A nanobody against a ubiquitin-like domain

This site on a eukaryotic ubiquitin-like domain-containing protein posed a mixed chemical problem. A binder had to cover exposed hydrophobic side chains, accommodate positively charged arginines, and find hydrogen-bond partners for the backbone of a loop and a tail. Nothing was measured here: all structures and binding outcomes were computed.

The target sequence was: MLIKVRTLTGKEIELDIEPDYKVHKIKERVEEKEGIPPAQQRLIFGGKQMADDKAASEYNLEGGATLHLVLALRGGR

The starting nanobody was: QVQLVESGGGVVQAGGSLRLSCAASGSGVKIFEMAWYRQAPGNVRRLVAAIHLVFGDTNYEDSVRGRFTISRDNAENTVSLQMNSLKPEDTAIYYCNVRFLKIGSVHAEESWGQGTQVTVSS

Modelled complex:
């Protein structure tokens, strides 16, 4: 299914995903297109931050869905 | 370009408190993170505290957790660092840092303040 990932500035990234993809795999597809490591990505759908270990089907993603990408805080040491 | 205005540094006795403030502005950007870093003489600059301006979650260096609080002020793109129970080892130059996106970019950029001195005397 084709989905869109939208940034805070409105840039959209188109991805072709399967319902059984885990969210971490979706983040890997974003990395392939844009070079953003998955650990730095937060993906939002339906007002909820998506968990890495959940499948796309668990969020009821359908073709034409828009996910929101926000970058994570840099970690402290 | 993003411009930063820092304030609130100074000299204080151990056990005292200080409040740092940072206001950020810029056109054509979305600021999503503001943070404080510090650099003591002879050391690298290290994260002290950060706040996500979209989600409101925070991150702290372990040595300041429970003593320092980063928060958003009512003014847009303005954050404060409340520093309580200050110790001599908190002496450093404190730098405000912002992370932002330019319109049309997915990659974060950052901008730094000029720094403000915090000195904690024993």
């Amino acid at each position: 299914m084709l989905i869109k990932v939208r940034t805070l500035t409105g840039k959209e990234i188109e991805l072709d995903i399967e319902p059984d993809y885990k969210v971490h795999k979706i983040k890997e597809r974003v990395e392939e297109k844009e070079g953003i490591p998955p650990a730095q990505q937060r993906l939002i759908f339906g007002g909820k931050q998506m968990a890495d270990d959940k499948a796309a089907s668990e969020y009821n993603l359908e073709g034409g869905a828009t996910l929101h990408l926000v970058l994570a805080l840099r970690g402290g040491r | 370009q993003v411009q930063l205005v820092e304030s609130g540094g100074g000299v204080v006795q151990a056990g005292g408190s200080l409040r740092l403030s940072c206001a950020a502005s810029g056109s054509g950007v979305k600021i999503f993170e503001m943070a404080w870093y510090r650099q003591a003489p002879g050391n690298v600059r290290r994260l002290v505290a950060a706040i996500h301006l979209v989600f409101g979650d925070t991150n702290y260096e372990d040595s300041v957790r429970g003593r320092f609080t980063i928060s958003r002020d009512n003014a847009e793109n303005t954050v404060s660092l409340q520093m309580n129970s200050l110790k001599p080892e908190d002496t450093a130059i404190y730098y405000c840092n912002v992370r932002f996106l330019k319109i049309g970019s997915v990659h974060a950029e950052e901008s730094w303040g000029q720094g403000t001195q915090v000195t904690v005397s024993s």

Numbering runs sequentially along each chain, not by an antibody scheme. At the start, the binder's V54 and F55 covered the target's L8, I44 and V70, while all three binding loops (CDRs) met the stretch from L71 to R74 leading into the target's tail. Each design made one mutation in the baseline, the best binder up to that point.

The first design made N59->R in CDR2, where the asparagine only grazed the target's tail from L73 to G76. Put simply, the nanobody was predicted to stick more tightly, and this became the baseline. The arginine hydrogen-bonded to the backbone of target R74 and G75 and lay against G75 and R77. Its reach probably outweighed the nearby positive charge of target R77 and the loss of binder N97's hydrogen bond to target R74.

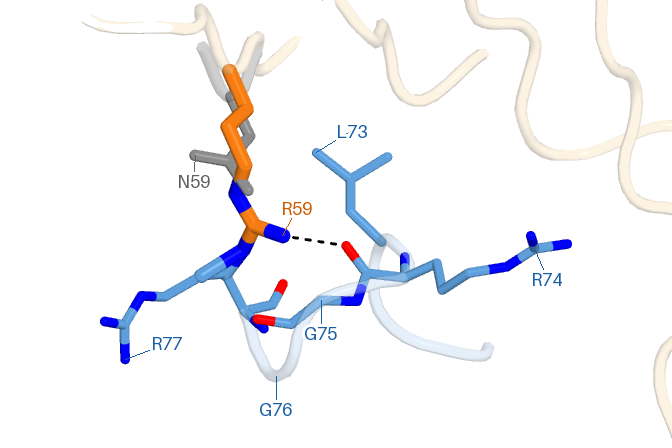
N59->R is shown with the old side chain gray, the new one orange, and target L73, R74, G75, G76 and R77 blue. These views use one predicted model apiece and draw its polar contacts as dashes; some don't hold up in repeat predictions, and the text doesn't count them.

E33->F changed a CDR1 glutamate that rested on target L73 and hydrogen-bonded to the backbone of R74. When it came to this mutation, predicted binding got far worse. No reliable complex emerged, perhaps because the ring was bulky and could not make that bond.

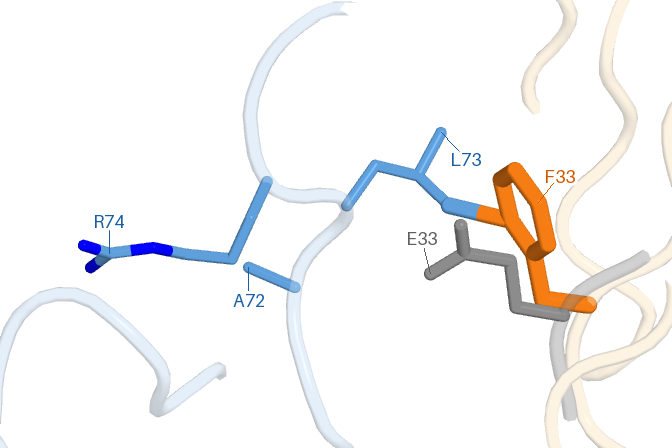
E33->F is shown with target A72, L73 and R74.

R99->E reversed the charge of a CDR3 arginine that bonded to the backbone of target A72 and lay against the likewise positive R74. In terms of modelled binding, this was a large step backward. The glutamate formed a salt bridge with target R74 but lost the backbone bond, which apparently mattered more than pairing the charges.

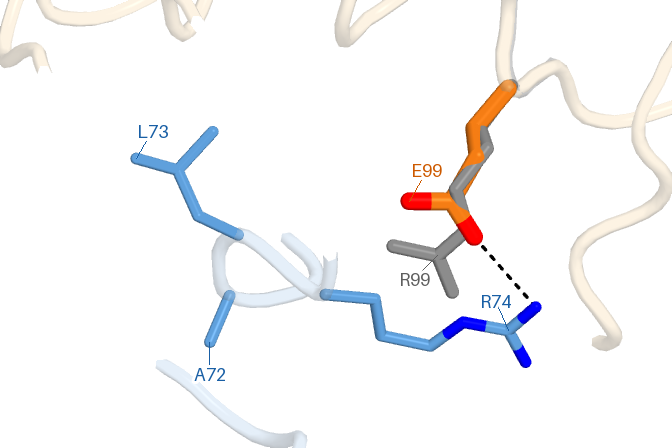
R99->E is shown with target A72, L73 and R74.

V106->I enlarged a CDR3 valine nestled among target T7, K11, E34 and I36. Predicted binding was essentially unaffected, so valine stayed. Isoleucine reached target L69, and binder S105 gained a bond to target T9, but lost contacts with target K11 and G35 may have offset this.

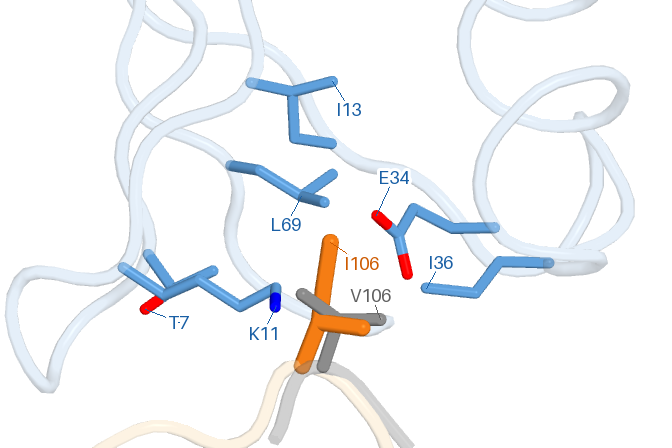
V106->I is shown with target T7, K11, I13, E34, I36 and L69.

S105->T altered a CDR3 serine that brushed target T9. There was reason to expect neither stronger nor weaker binding, and the baseline stood. The threonine's backbone hydrogen-bonded to target T9, seemingly to little benefit.

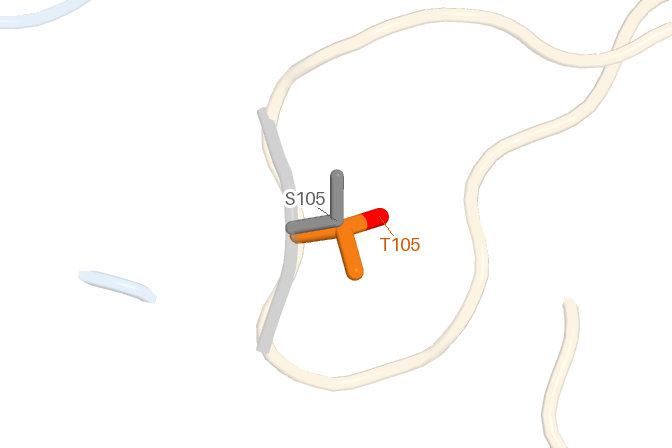
S105->T is shown with no target residue near enough to draw.

D57->E lengthened a CDR2 aspartate that formed a salt bridge with target R42. This left computed binding about unchanged and was not kept. Glutamate preserved the bridge and touched target L73, suggesting that either acid could serve.

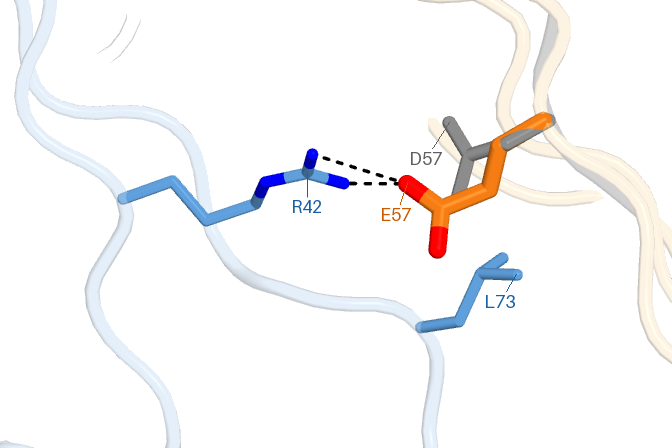
D57->E is shown with target R42 and L73.

D57->G removed that same side chain, the partner of target R42. Put simply, this binder was predicted to hold on far less tightly. It had no dependable placement on the target, plausibly because glycine gave up the salt bridge and loosened the loop.

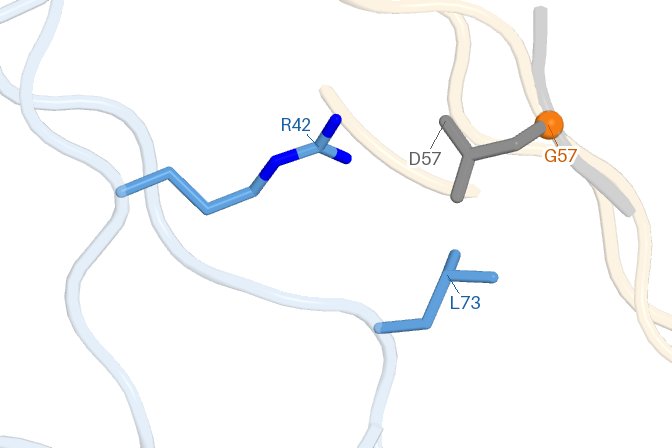
D57->G is laid onto the baseline's pose beside target R42 and L73.

E33->R put a positive charge where glutamate met target L73 and the backbone of R74. Here, modelled binding got much worse. The complex could not be placed with confidence; arginine probably could not replace a hydrogen-bond acceptor beside an already positive tail.

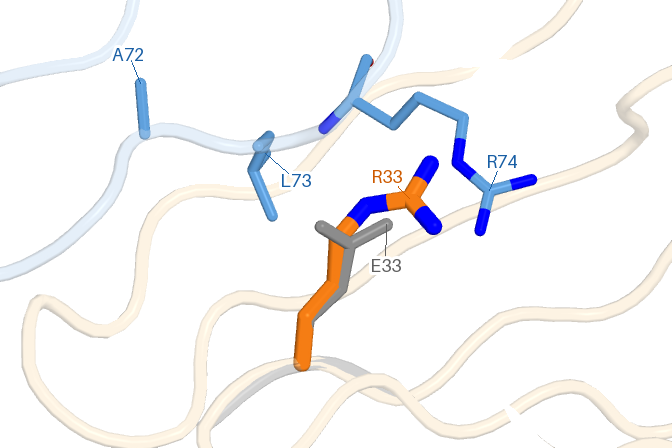
E33->R is laid onto the baseline's pose beside target A72, L73 and R74.

K102->R exchanged a CDR3 lysine that scarcely reached target T9. In terms of predicted binding, it was neither a gain nor a loss, and lysine remained. Arginine was just as peripheral, which likely explained the indifference.

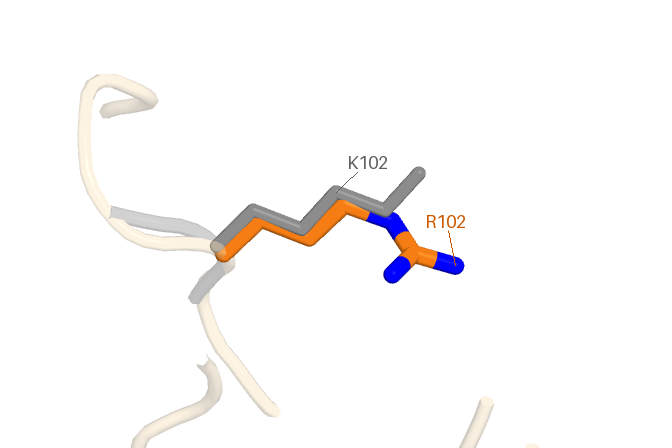
K102->R is shown with no target residue near enough to draw.

G104->N added a side chain to a CDR3 glycine that only skimmed target T9 and K11. With this mutation, predicted binding improved, and it joined R59 in the baseline. The asparagine bonded to target T9 through its backbone, lay against target K11 and hydrogen-bonded to that residue's backbone. The backbones of binder K102 and S105 also gained bonds to target T9, and S105 to target T7. The asparagine seemed to seat the whole segment against the target's loop.

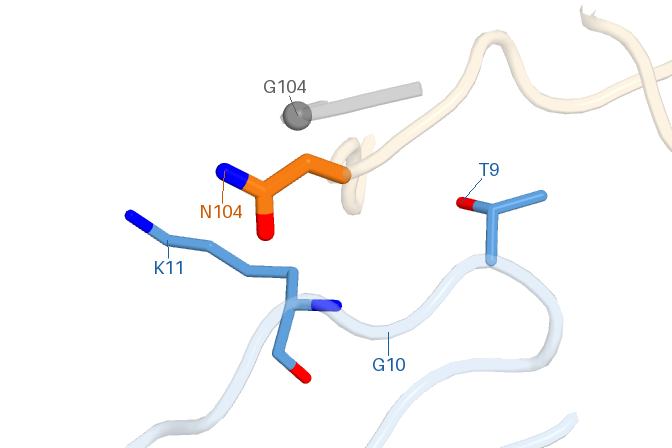
G104->N is shown with target T9, G10 and K11.

E110->Y replaced a CDR3 glutamate that was salt-bridged to target R74. There was reason to expect far weaker binding. Tyrosine hardly met that arginine, so the lost charge pair was the likely cost.

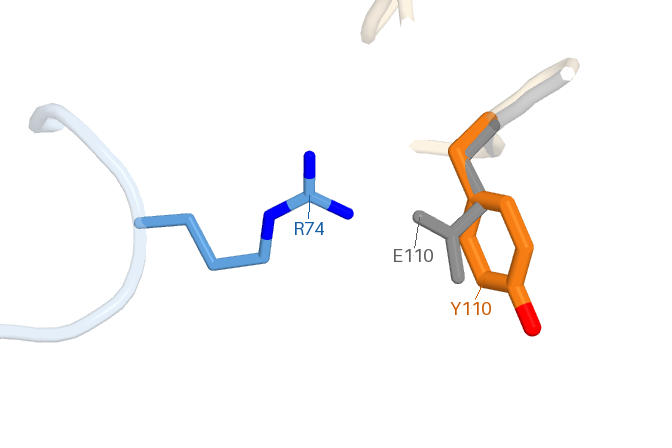
E110->Y is shown with target R74.

H52->Q changed a CDR2 histidine that bonded to the backbone of target L71 and pressed against A72 and L73. This greatly weakened predicted binding. Glutamine kept the bond but lost contact with target A72, and binder R59 lost its bond to target G75. The ring's shape may have helped position the tail.

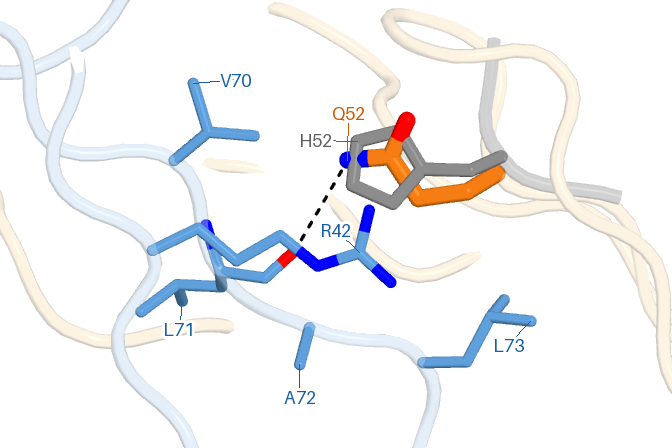
H52->Q is shown with target R42, V70, L71, A72 and L73.

L101->V shortened a CDR3 leucine resting on target T9. Put simply, the binder was expected to stick far less tightly. Valine still touched that threonine, but binder K102 and N104 each lost a backbone bond to it, and binder R59 lost its bond to target G75. Branching close to the backbone may have disturbed the loop.

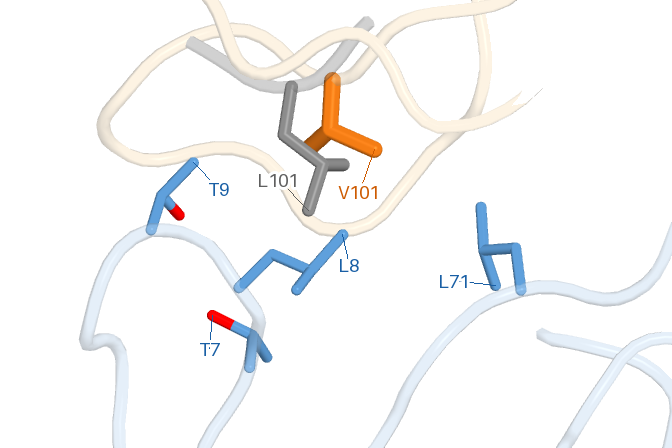
L101->V is shown with target T7, L8, T9 and L71.

N104->T replaced the asparagine that bonded to target T9 and K11. When it came to threonine, computed binding got far worse. It made only glancing contact with target K11, and the segment's bonds to target T7 and T9 disappeared. The position apparently needed asparagine's geometry, beyond mere polarity.

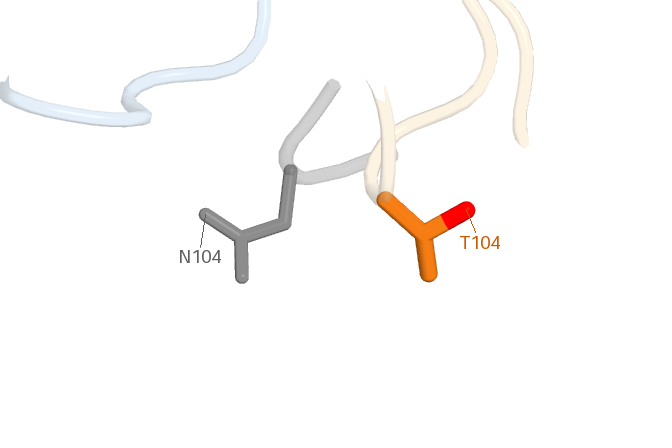
N104->T is shown with the old binder laid onto the new pose and no target residue near enough to draw.

V106->I was tried on the baseline now carrying N104, where valine touched target T7, E34 and I36. In terms of predicted binding, it was an improvement and was carried forward. Isoleucine again reached target L69, and binder H107 gained a hydrogen bond to target E34 and packing against E34 and I36, although binder R59 lost its bond to target G75. Since this mutation had been neutral earlier, N104 had probably positioned the loop so that the extra carbon became useful.

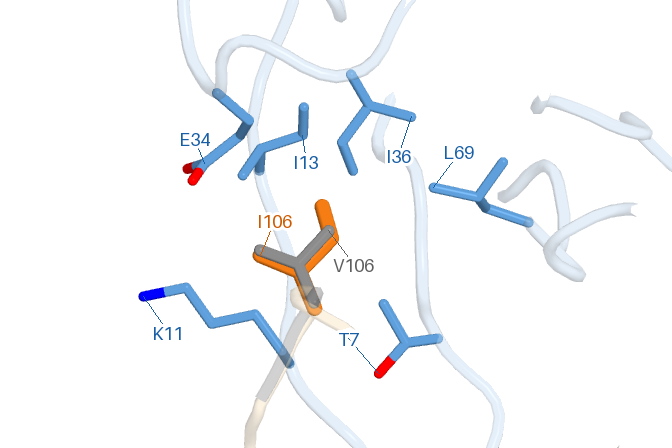
V106->I is shown with target T7, K11, I13, E34, I36 and L69.

D57->W put a large aromatic in place of the aspartate paired with target R42. Predicted binding suffered badly. No trustworthy bound arrangement was found, which, as with glycine, pointed to a need for negative charge.

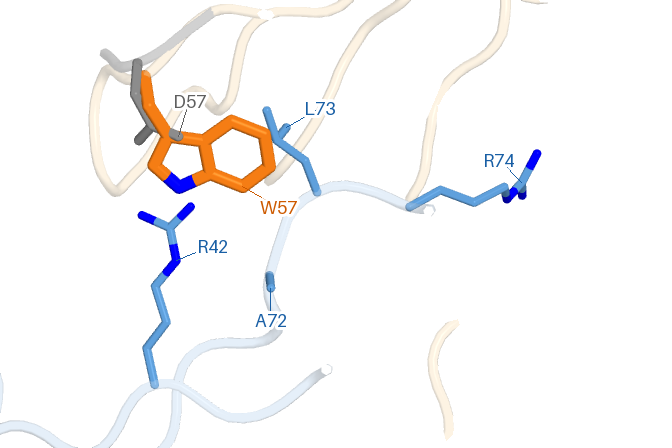
D57->W is laid onto the baseline's pose beside target R42, A72, L73 and R74.

H52->Q was tried with I106 present, the histidine still contacting target L71, A72 and L73. There was reason to expect weaker binding. Glutamine again kept the backbone bond and lost target A72, supporting a packing role for the ring.

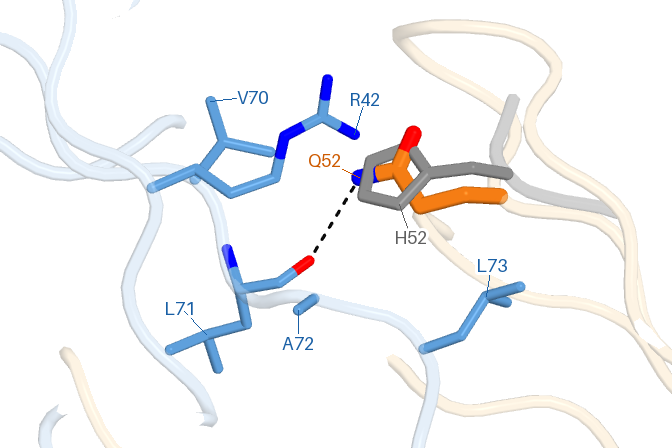
H52->Q is shown with target R42, V70, L71, A72 and L73.

F32->Y added a hydroxyl to a CDR1 phenylalanine lying on target L71. This weakened modelled binding. Tyrosine kept that contact, but binder R99 lost its bond to the backbone of target A72, perhaps displaced by the hydroxyl.

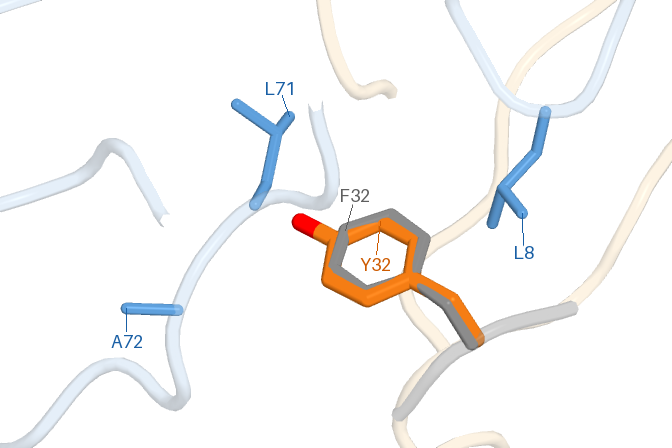
F32->Y is shown with target L8, L71 and A72.

The best design overall was N59->R/G104->N/V106->I, which had a confidently modelled interface and was predicted to bind far better than the start.

Its sequence was: QVQLVESGGGVVQAGGSLRLSCAASGSGVKIFEMAWYRQAPGNVRRLVAAIHLVFGDTRYEDSVRGRFTISRDNAENTVSLQMNSLKPEDTAIYYCNVRFLKINSIHAEESWGQGTQVTVSS

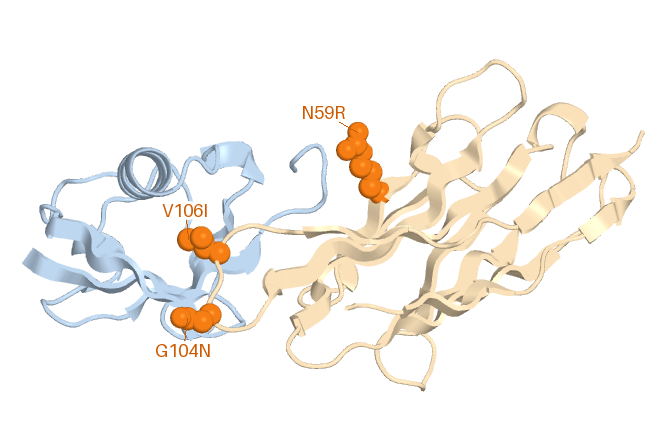
The whole final complex is shown with the target pale blue, the binder pale orange, and the side chains of N59->R/G104->N/V106->I as orange spheres.

Along the target's tail, the predictions favored binder side chains that hydrogen-bonded to backbone: E33, H52, R59 and R99. They also favored acids opposite the target's arginines, with aspartate or glutamate at binder position 57 for R42 and glutamate at 110 for R74. In CDR3, they preferred leucine at 101 and asparagine at 104 against the target's T9 loop and, with that asparagine present, isoleucine at 106. Phenylalanine at 32 suited target L71. Binder V54 and F55 covered the hydrophobic patch but were never varied, while positions 102 and 105 tolerated conservative swaps before N104 was introduced. The predictions argued against removing the acids, trading R99's backbone bond for a salt bridge, or assuming that a similar side chain would do at 32, 52, 101 or 104.